The target is allophanate hydrolase subunit 1 from Gallaecimonas, or possibly one domain of it.

Target sequence: MILTWSALGDRALVLTLEEADPAAQRQLHWLARQLAQSPALSEAVPGMGNLTLVLNSPLADIPALAQQALALWDKRPEAAPAGQLHKIKVRYQGPDLHQVAEYSGLTEQAVVERHAKATYEVAFIGFMPGFAYLTGMDKRLAMPRRAEPRVQVPAGAVAIAGQQTGLYPRQSPGGWQIIGYADTPLFDINQSPPALLQPGDQIQFEVSRD

The starting binder, a 74-residue minibinder: MSRRDLLRELRRYNRLFIRLSFVYRRLDELIERARRSGNDDAVAFYKAFRFPAVVLMEPVGDRIFNLYEAIESQ

In silico complex, binder last:
């Protein structure tokens, strides 16, 4: 699998897979974890078929960093290792839970049971640091985004849009259907890395009572 | 759409998503600086731009996910 690169201004470097492939995507997650330790980078952010390297300084030698990343890519394991498993307790008391149940033709309890039963994988990190897009959601739970996005979604919100589920690590605007709240902090600036969930990690949700 | 066309679209939407992500992150930095200095008017001003950025990015992210799945299903 060929990995190409381009600069994005003087503060970022984008690595792009030539093809869309699940095995290569997992290898890209592996590469991101290796590069996240680099002192030249403030962040390594995987997308779908790409990896954005955010530089600490505009004085960084971008071509040299790109060559280092490509050299490491050539040493990638044939089968990238699975990430860490997280068991996350969720209070399924989100304001949109009834709407998801109505749309799916399920009871709220059935929505919760199906959502919590699956094992999820962090596919990529979204626009907001630590926003994890998850694969593995039961198709019965699929639901369009809200027609009118909320101005403020609280940190820890667990939500559904399309055939995806995700977690809001910090307070932000958002249009996903909120079904619950995680009881574990998803972002802590005092940690390294500050986001709990990393690409390639696995998640199992556990139902939590008040 | 052909596989080549889907890959071209995926790269186009990925570039847009990455650029919007940097706009969001810059606004987030400006909000944090304004909050630390107690400048509530600046906080409100920057938040007014951050909301449209998220409104644009969510559908772009959805499109990226759907394009990737379409390519994988071929």
């Amino acid at each position: 699998m060929i990995l190409t690169w381009s600069a994005l201004g003087d503060r970022a470097l984008v690595l792009t897979l030539e093809e869309a492939d699940p095995a290569a995507q997992r290898q890209l997650h592996w590469l991101a974890r290796q590069l996240a330790q680099s002192p030249a980078l403030s962040e390594a952010v995987p997308g779908m078929g790409n990896l954005t390297l955010v530089l600490n300084s505009p004085l960084a030698d971008i071509p040299a960093l790109a060559q280092q990343a490509l050299a490491l890519w050539d040493k990638r394991p044939e089968a990238a290792p699975a990430g860490q498993l997280h068991k996350i307790k969720v209070r399924y008391q989100g304001p949109d839970l009834h709407q998801v149940a109505e749309y799916s033709g399920l009871t709220e309890q059935a929505v919760v049971e199906r959502h919590a039963k699956a094992t999820y994988e962090v596919a990529f990190i979204g626009f907001m640091p630590g926003f994890a897009y998850l694969t593995g959601m039961d198709k019965r739970l699929a639901m369009p985004r809200r027609a009118e996005p909320r101005v403020q979604v609280p940190a820890g919100a667990v939500a559904i849009a399309g055939q995806q589920t995700g977690l809001y690590p910090r307070q932000s605007p958002g249009g996903w259907q909120i079904i619950g709240y995680a009881d574990t902090p998803l972002f802590d600036i005092n940690q390294s890395p500050p986001a709990l969930l990393q690409p390639g990690d696995q998640i199992q949700f556990e139902v939590s009572r008040d | 759409m052909s596989r080549r066309d889907l890959l071209r679209e995926l790269r186009r939407y990925n570039r847009l998503f990455i650029r919007l992500s940097f706009v969001y992150r810059r606004l987030d930095e400006l909000i944090e600086r304004a909050r630390r200095s107690g400048n509530d008017d600046a906080v409100a001003f920057y938040k007014a731009f951050r909301f449209p950025a998220v409104v644009l990015m969510e559908p772009v992210g959805d499109r990226i996910f759907n394009l990737y799945e379409a390519i994988e299903s071929q």

The site spans strands and loops of the target. The binder's first helix runs past target E19, V14 and F127, and its second past P173, R145 and M48. All structures here are models, and every effect on binding is computed from them rather than measured. Each variant is compared with the working design, the best binder so far.

What is the predicted effect of L7F, R11V, V54L and E58I together? Binder L7 rests on target E19, and V54 on F127 and P173. Binder R11 hydrogen-bonds to the target's E18 backbone, and E58 to Y168 and the G175 backbone. Strongly negative. The model cannot place this binder reliably. Valine and isoleucine cannot make those side-chain hydrogen bonds, a plausible cause, though no substitution can be singled out.

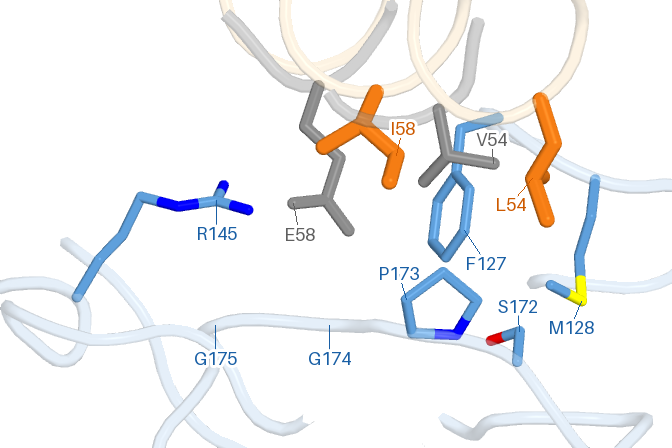
E58I and V54L near target F127, P173 and G175, with old side chains gray, new ones orange and target residues blue. In every panel, a dashed line is a polar contact in that particular model; the text counts only contacts that most of the models share.

Is a variant with R3H, L7V, F22I and E58D expected to bind more tightly? Besides the L7 and E58 contacts, this involves binder R3's salt bridge to target E19 and F22's seat on target L8, A12, T52 and V54. No, predicted binding is weaker. H3 and V7 lose hold of the target, I22 reaches only L8, and D58 turns to R145 and W176. The shorter side chains probably cover too little of the site.

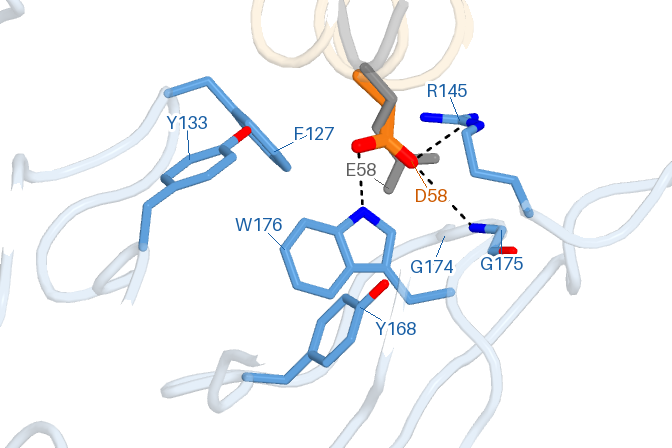
E58D among target R145, Y168, G175 and W176.

Suppose we can afford only variants that improve predicted binding. Does N14S with D28E qualify? Binder N14 hydrogen-bonds to target N50 and the M48 backbone, while D28 pairs with target R170. It doesn't; the prediction is flat. S14 only grazes its partners and E28 loses the salt bridge, so these polar links seem dispensable.

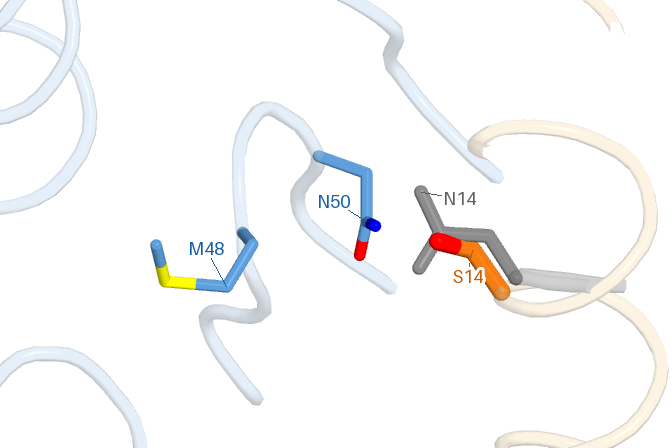
N14S beside target M48 and N50.

What does R11M alone do to predicted binding, given that binder R11 bonds to the target's E18 backbone? Negative. Methionine merely brushes target T16. It has much of arginine's length but no hydrogen-bond donor in its side chain, which likely explains the loss.

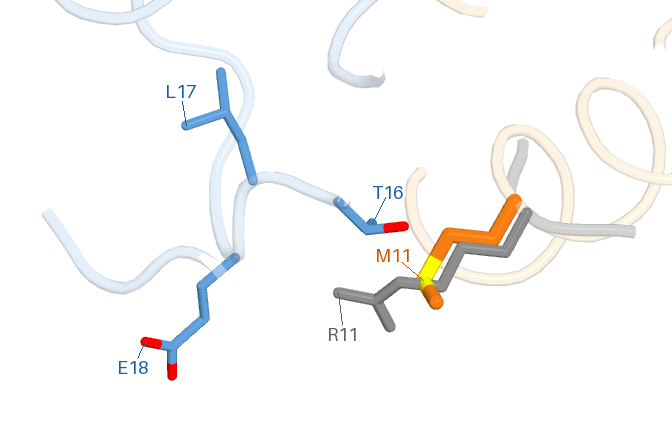
R11M near target T16, L17 and E18.

Should R11P with F17Y bind more tightly? Binder R11 makes that same backbone bond, and F17 lies against target G126 and F127. No, the model has it binding more weakly. Y17 keeps the packing and adds a hydrogen bond to the F127 backbone, but P11 makes no lasting contact. Proline is the likelier culprit, since it disrupts helices and replacing this arginine has already proved costly alone.

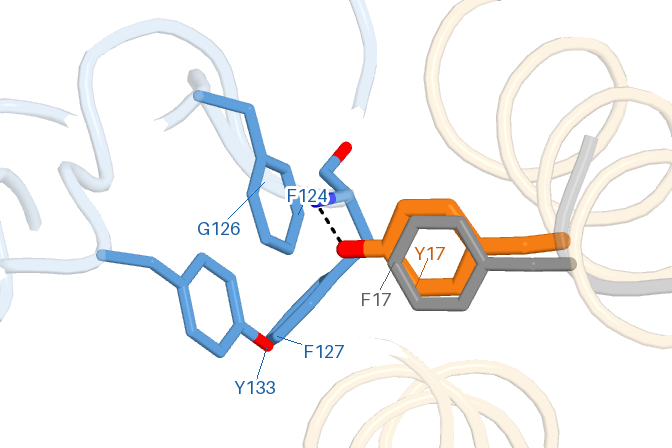
F17Y beside target G126 and F127.

Does L7Q, replacing the binder leucine on target E19, earn a place in our budget? It doesn't; computed binding holds level. Q7 still packs on E19 and adds a hydrogen bond to the target's A20 backbone, while binder I71 loses touch with A20. The position apparently need not be hydrophobic.

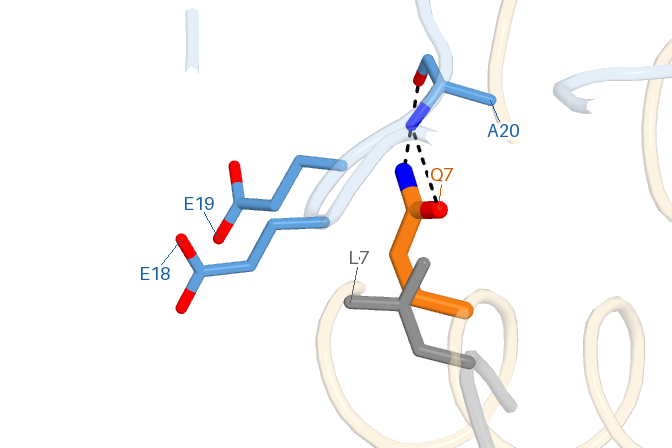
L7Q near target E19 and A20.

What is the modelled effect of L7R, Y24R, F65A and Y68M? Binder L7 touches target E19, Y24 touches F127 and M128, and F65 touches T135 and Q164. Binder Y68 lies on target A20 and M48 and bonds to the D21 backbone. Strongly negative. No dependable complex emerges. Stripping away so much aromatic surface could be responsible, but the individual costs are unknown.

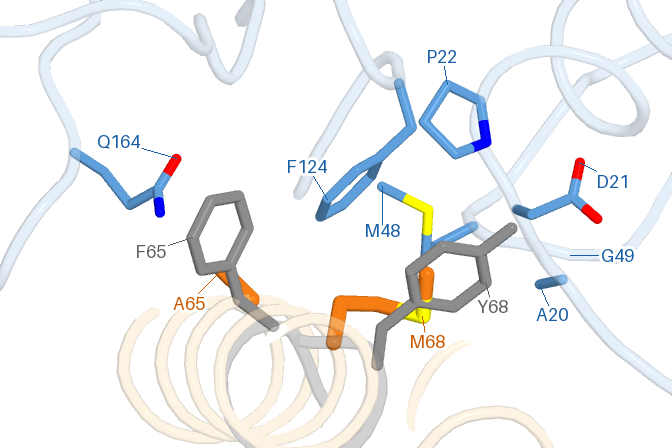
Y68M and F65A near target A20, M48 and Q164.

Does S21G with P52A tighten predicted binding? Binder S21 sits against target F127, and P52, in the second helix, has no regular partner. Yes, it is predicted to bind more tightly, and it becomes the working design. G21 scarcely meets F127, A52 still has no partner, and binder R19 now reaches target L8. Glycine may leave room for the F127 ring, or losing proline may steady the helix; the contacts do not settle it.

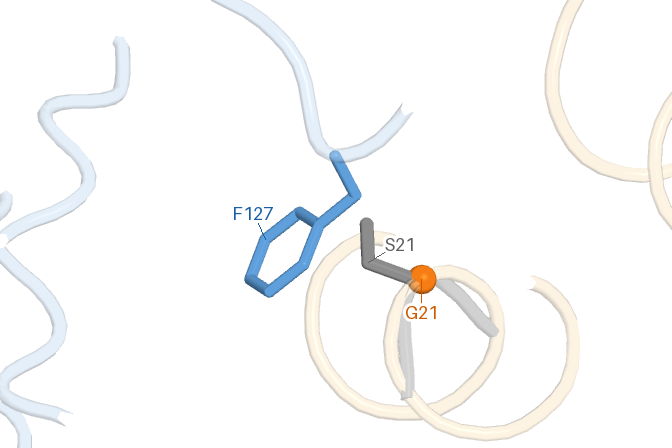
S21G next to target F127.

Would A44E, at a second-helix position with no lasting target contact, make the cut? It wouldn't; predicted binding is about the same. The glutamate finds no partner either, so its charge probably goes unused.

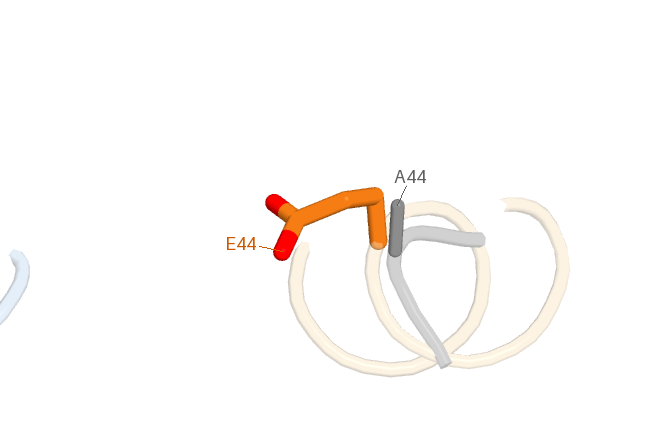
A44E, with no target residue close enough to draw.

How does Y68W affect predicted binding? Binder Y68 packs against target A20 and M48 and hydrogen-bonds to the D21 backbone. Positively, so the working design takes on W68. The hydrogen bond goes, but tryptophan spreads across target A20, D21, Q25, M48 and G49. This substitution stands alone and earns the credit: a broader ring seems worth more here than the polar link.

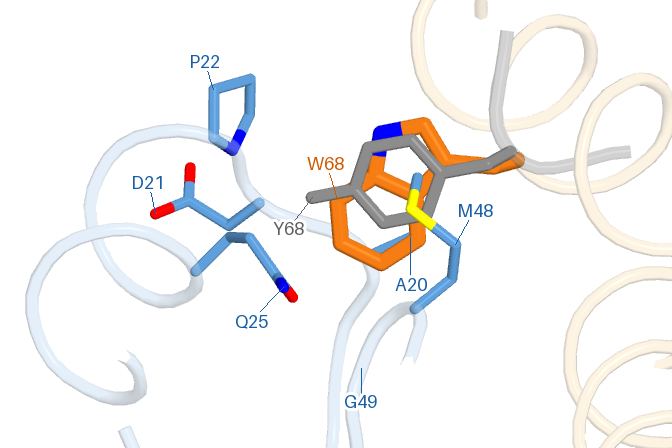
Y68W among target A20, D21, Q25, M48 and G49.

Is binding expected to tighten with R3Y, F22Y, I64M and F65M? Binder R3 pairs with target E19, F22 covers L8, A12, T52 and V54, I64 touches M48, and F65 touches Q164. No, it is predicted to be far weaker. Y3 hydrogen-bonds to target E19 and A20, and both methionines reach F124, but Y22 leaves its patch for target R11. Contacts of binder L7, N14 and W68 also slip. A hydroxyl may be unwelcome on that largely nonpolar patch, though the other substitutions could share the blame.

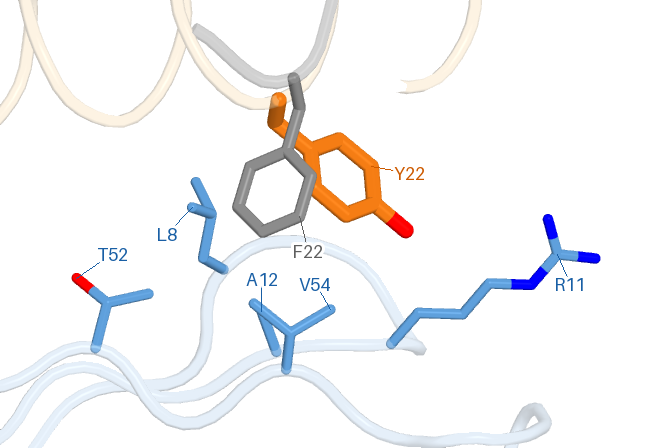
F22Y near target L8, R11, A12, T52 and V54.

Do N14S, F17M, P59H and D62I together merit the expense? Binder N14 bonds to target M48 and N50, F17 rests on F127, P59 skims R145, and D62 forms a salt bridge with R145. They don't; modelled binding is flat. S14 again lets its bonds go, M17 shifts to target I125, H59 still only skims R145, and I62 packs on R145 and A161. New packing may offset the lost polar links.

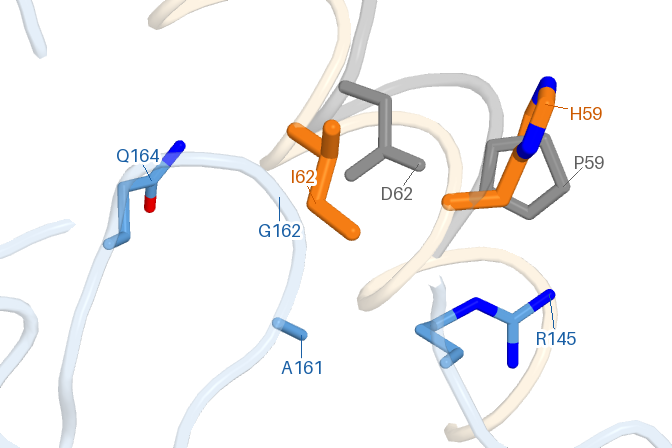
D62I and P59H near target R145 and A161.

What effect is predicted for R3N, I18V, E58R and W68S? Binder R3 pairs with target E19, I18 touches V14, E58 now holds R145 and the G175 backbone, and W68 covers the patch around A20 and M48. Strongly negative. N3 loses contact, V18 moves to target L8 and F127, R58 moves to F131 and S172, and S68 retains only M48. Losing the broad ring and putting a positive charge near target R145 both plausibly contribute.

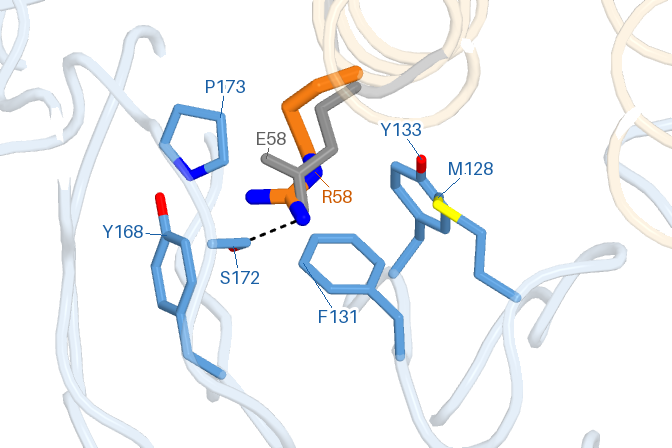
E58R near target F131 and S172, with the old binder laid onto the new pose.

Should K47R, G61E, I71V and E72I give tighter binding? Binder K47 and G61 have no settled partners, while I71 rests on target A20 and E72 on P22. Yes, the prediction is tighter, and all four enter the working design. E61 forms a salt bridge with target R145 and hydrogen-bonds to Y133 and W176. R47 just brushes target Q152, and V71 and I72 keep the old partners. An acid beside a positive charge and hydrogen-bond donors is the most appealing explanation, but E61 is never tested alone.

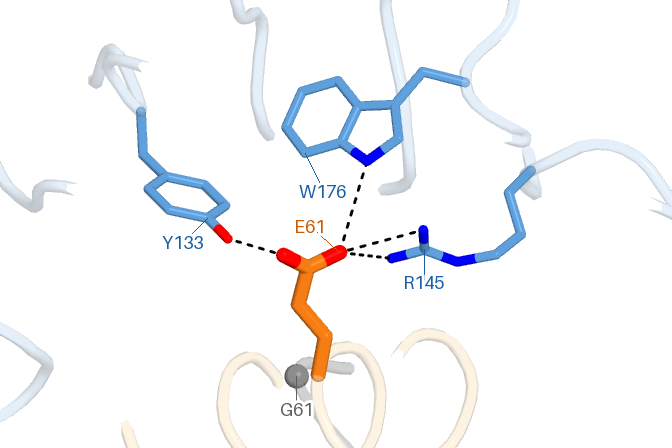
G61E among target Y133, R145 and W176.

Does S37D, at a first-helix position with no regular target partner, qualify for our budget? It doesn't; computed binding is essentially unchanged. The aspartate also stays clear of the target, presumably too distant to matter.

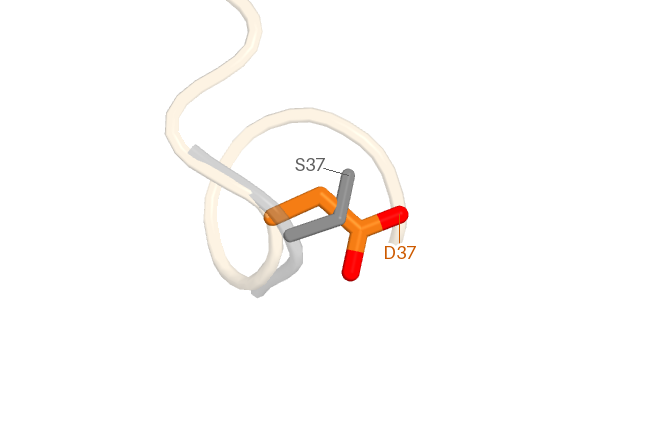
S37D, with no target residue near enough to be shown.

The best design overall carries S21G, K47R, P52A, G61E, Y68W, I71V and E72I. It is predicted to bind far better than the start, with a confidently modelled interface.

Final sequence: MSRRDLLRELRRYNRLFIRLGFVYRRLDELIERARRSGNDDAVAFYRAFRFAAVVLMEPVEDRIFNLWEAVISQ

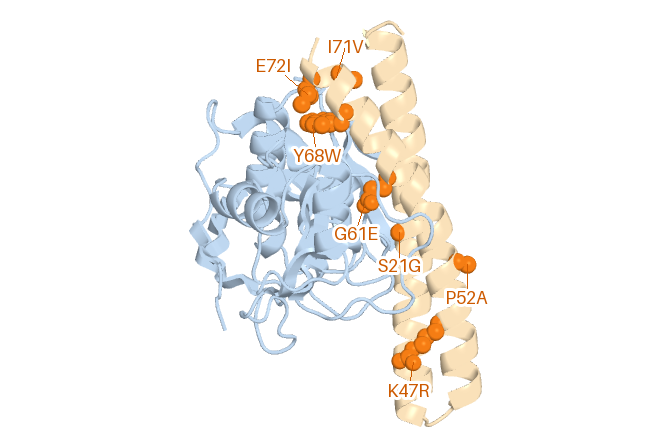
The whole final complex, with the target pale blue, the binder pale orange and side chains that differ from the start as orange spheres.

So what does this target want? The clearest predictions favor a broad aromatic ring at binder position 68, over target A20 and M48, and arginine at 11, bonding to the target's E18 backbone. From combined substitutions, they also favor acids at binder 58 and 61 facing target R145, phenylalanine at 22 on the patch around L8 and V54, phenylalanine at 65 near Y133 and Q164, and arginine at 3 beside E19. Glycine at 21, against target F127, and alanine at 52 are favored as a pair.

The models tolerate glutamine at binder 7 and, within combinations, changes at 14, 17, 28, 59 and 62, while added acids away from the interface bring nothing. They argue against a nonpolar residue at 11 and, less directly, against shrinking the rings at 65 and 68, replacing the phenylalanine at 22, or putting a hydrophobic or positive side chain at 58.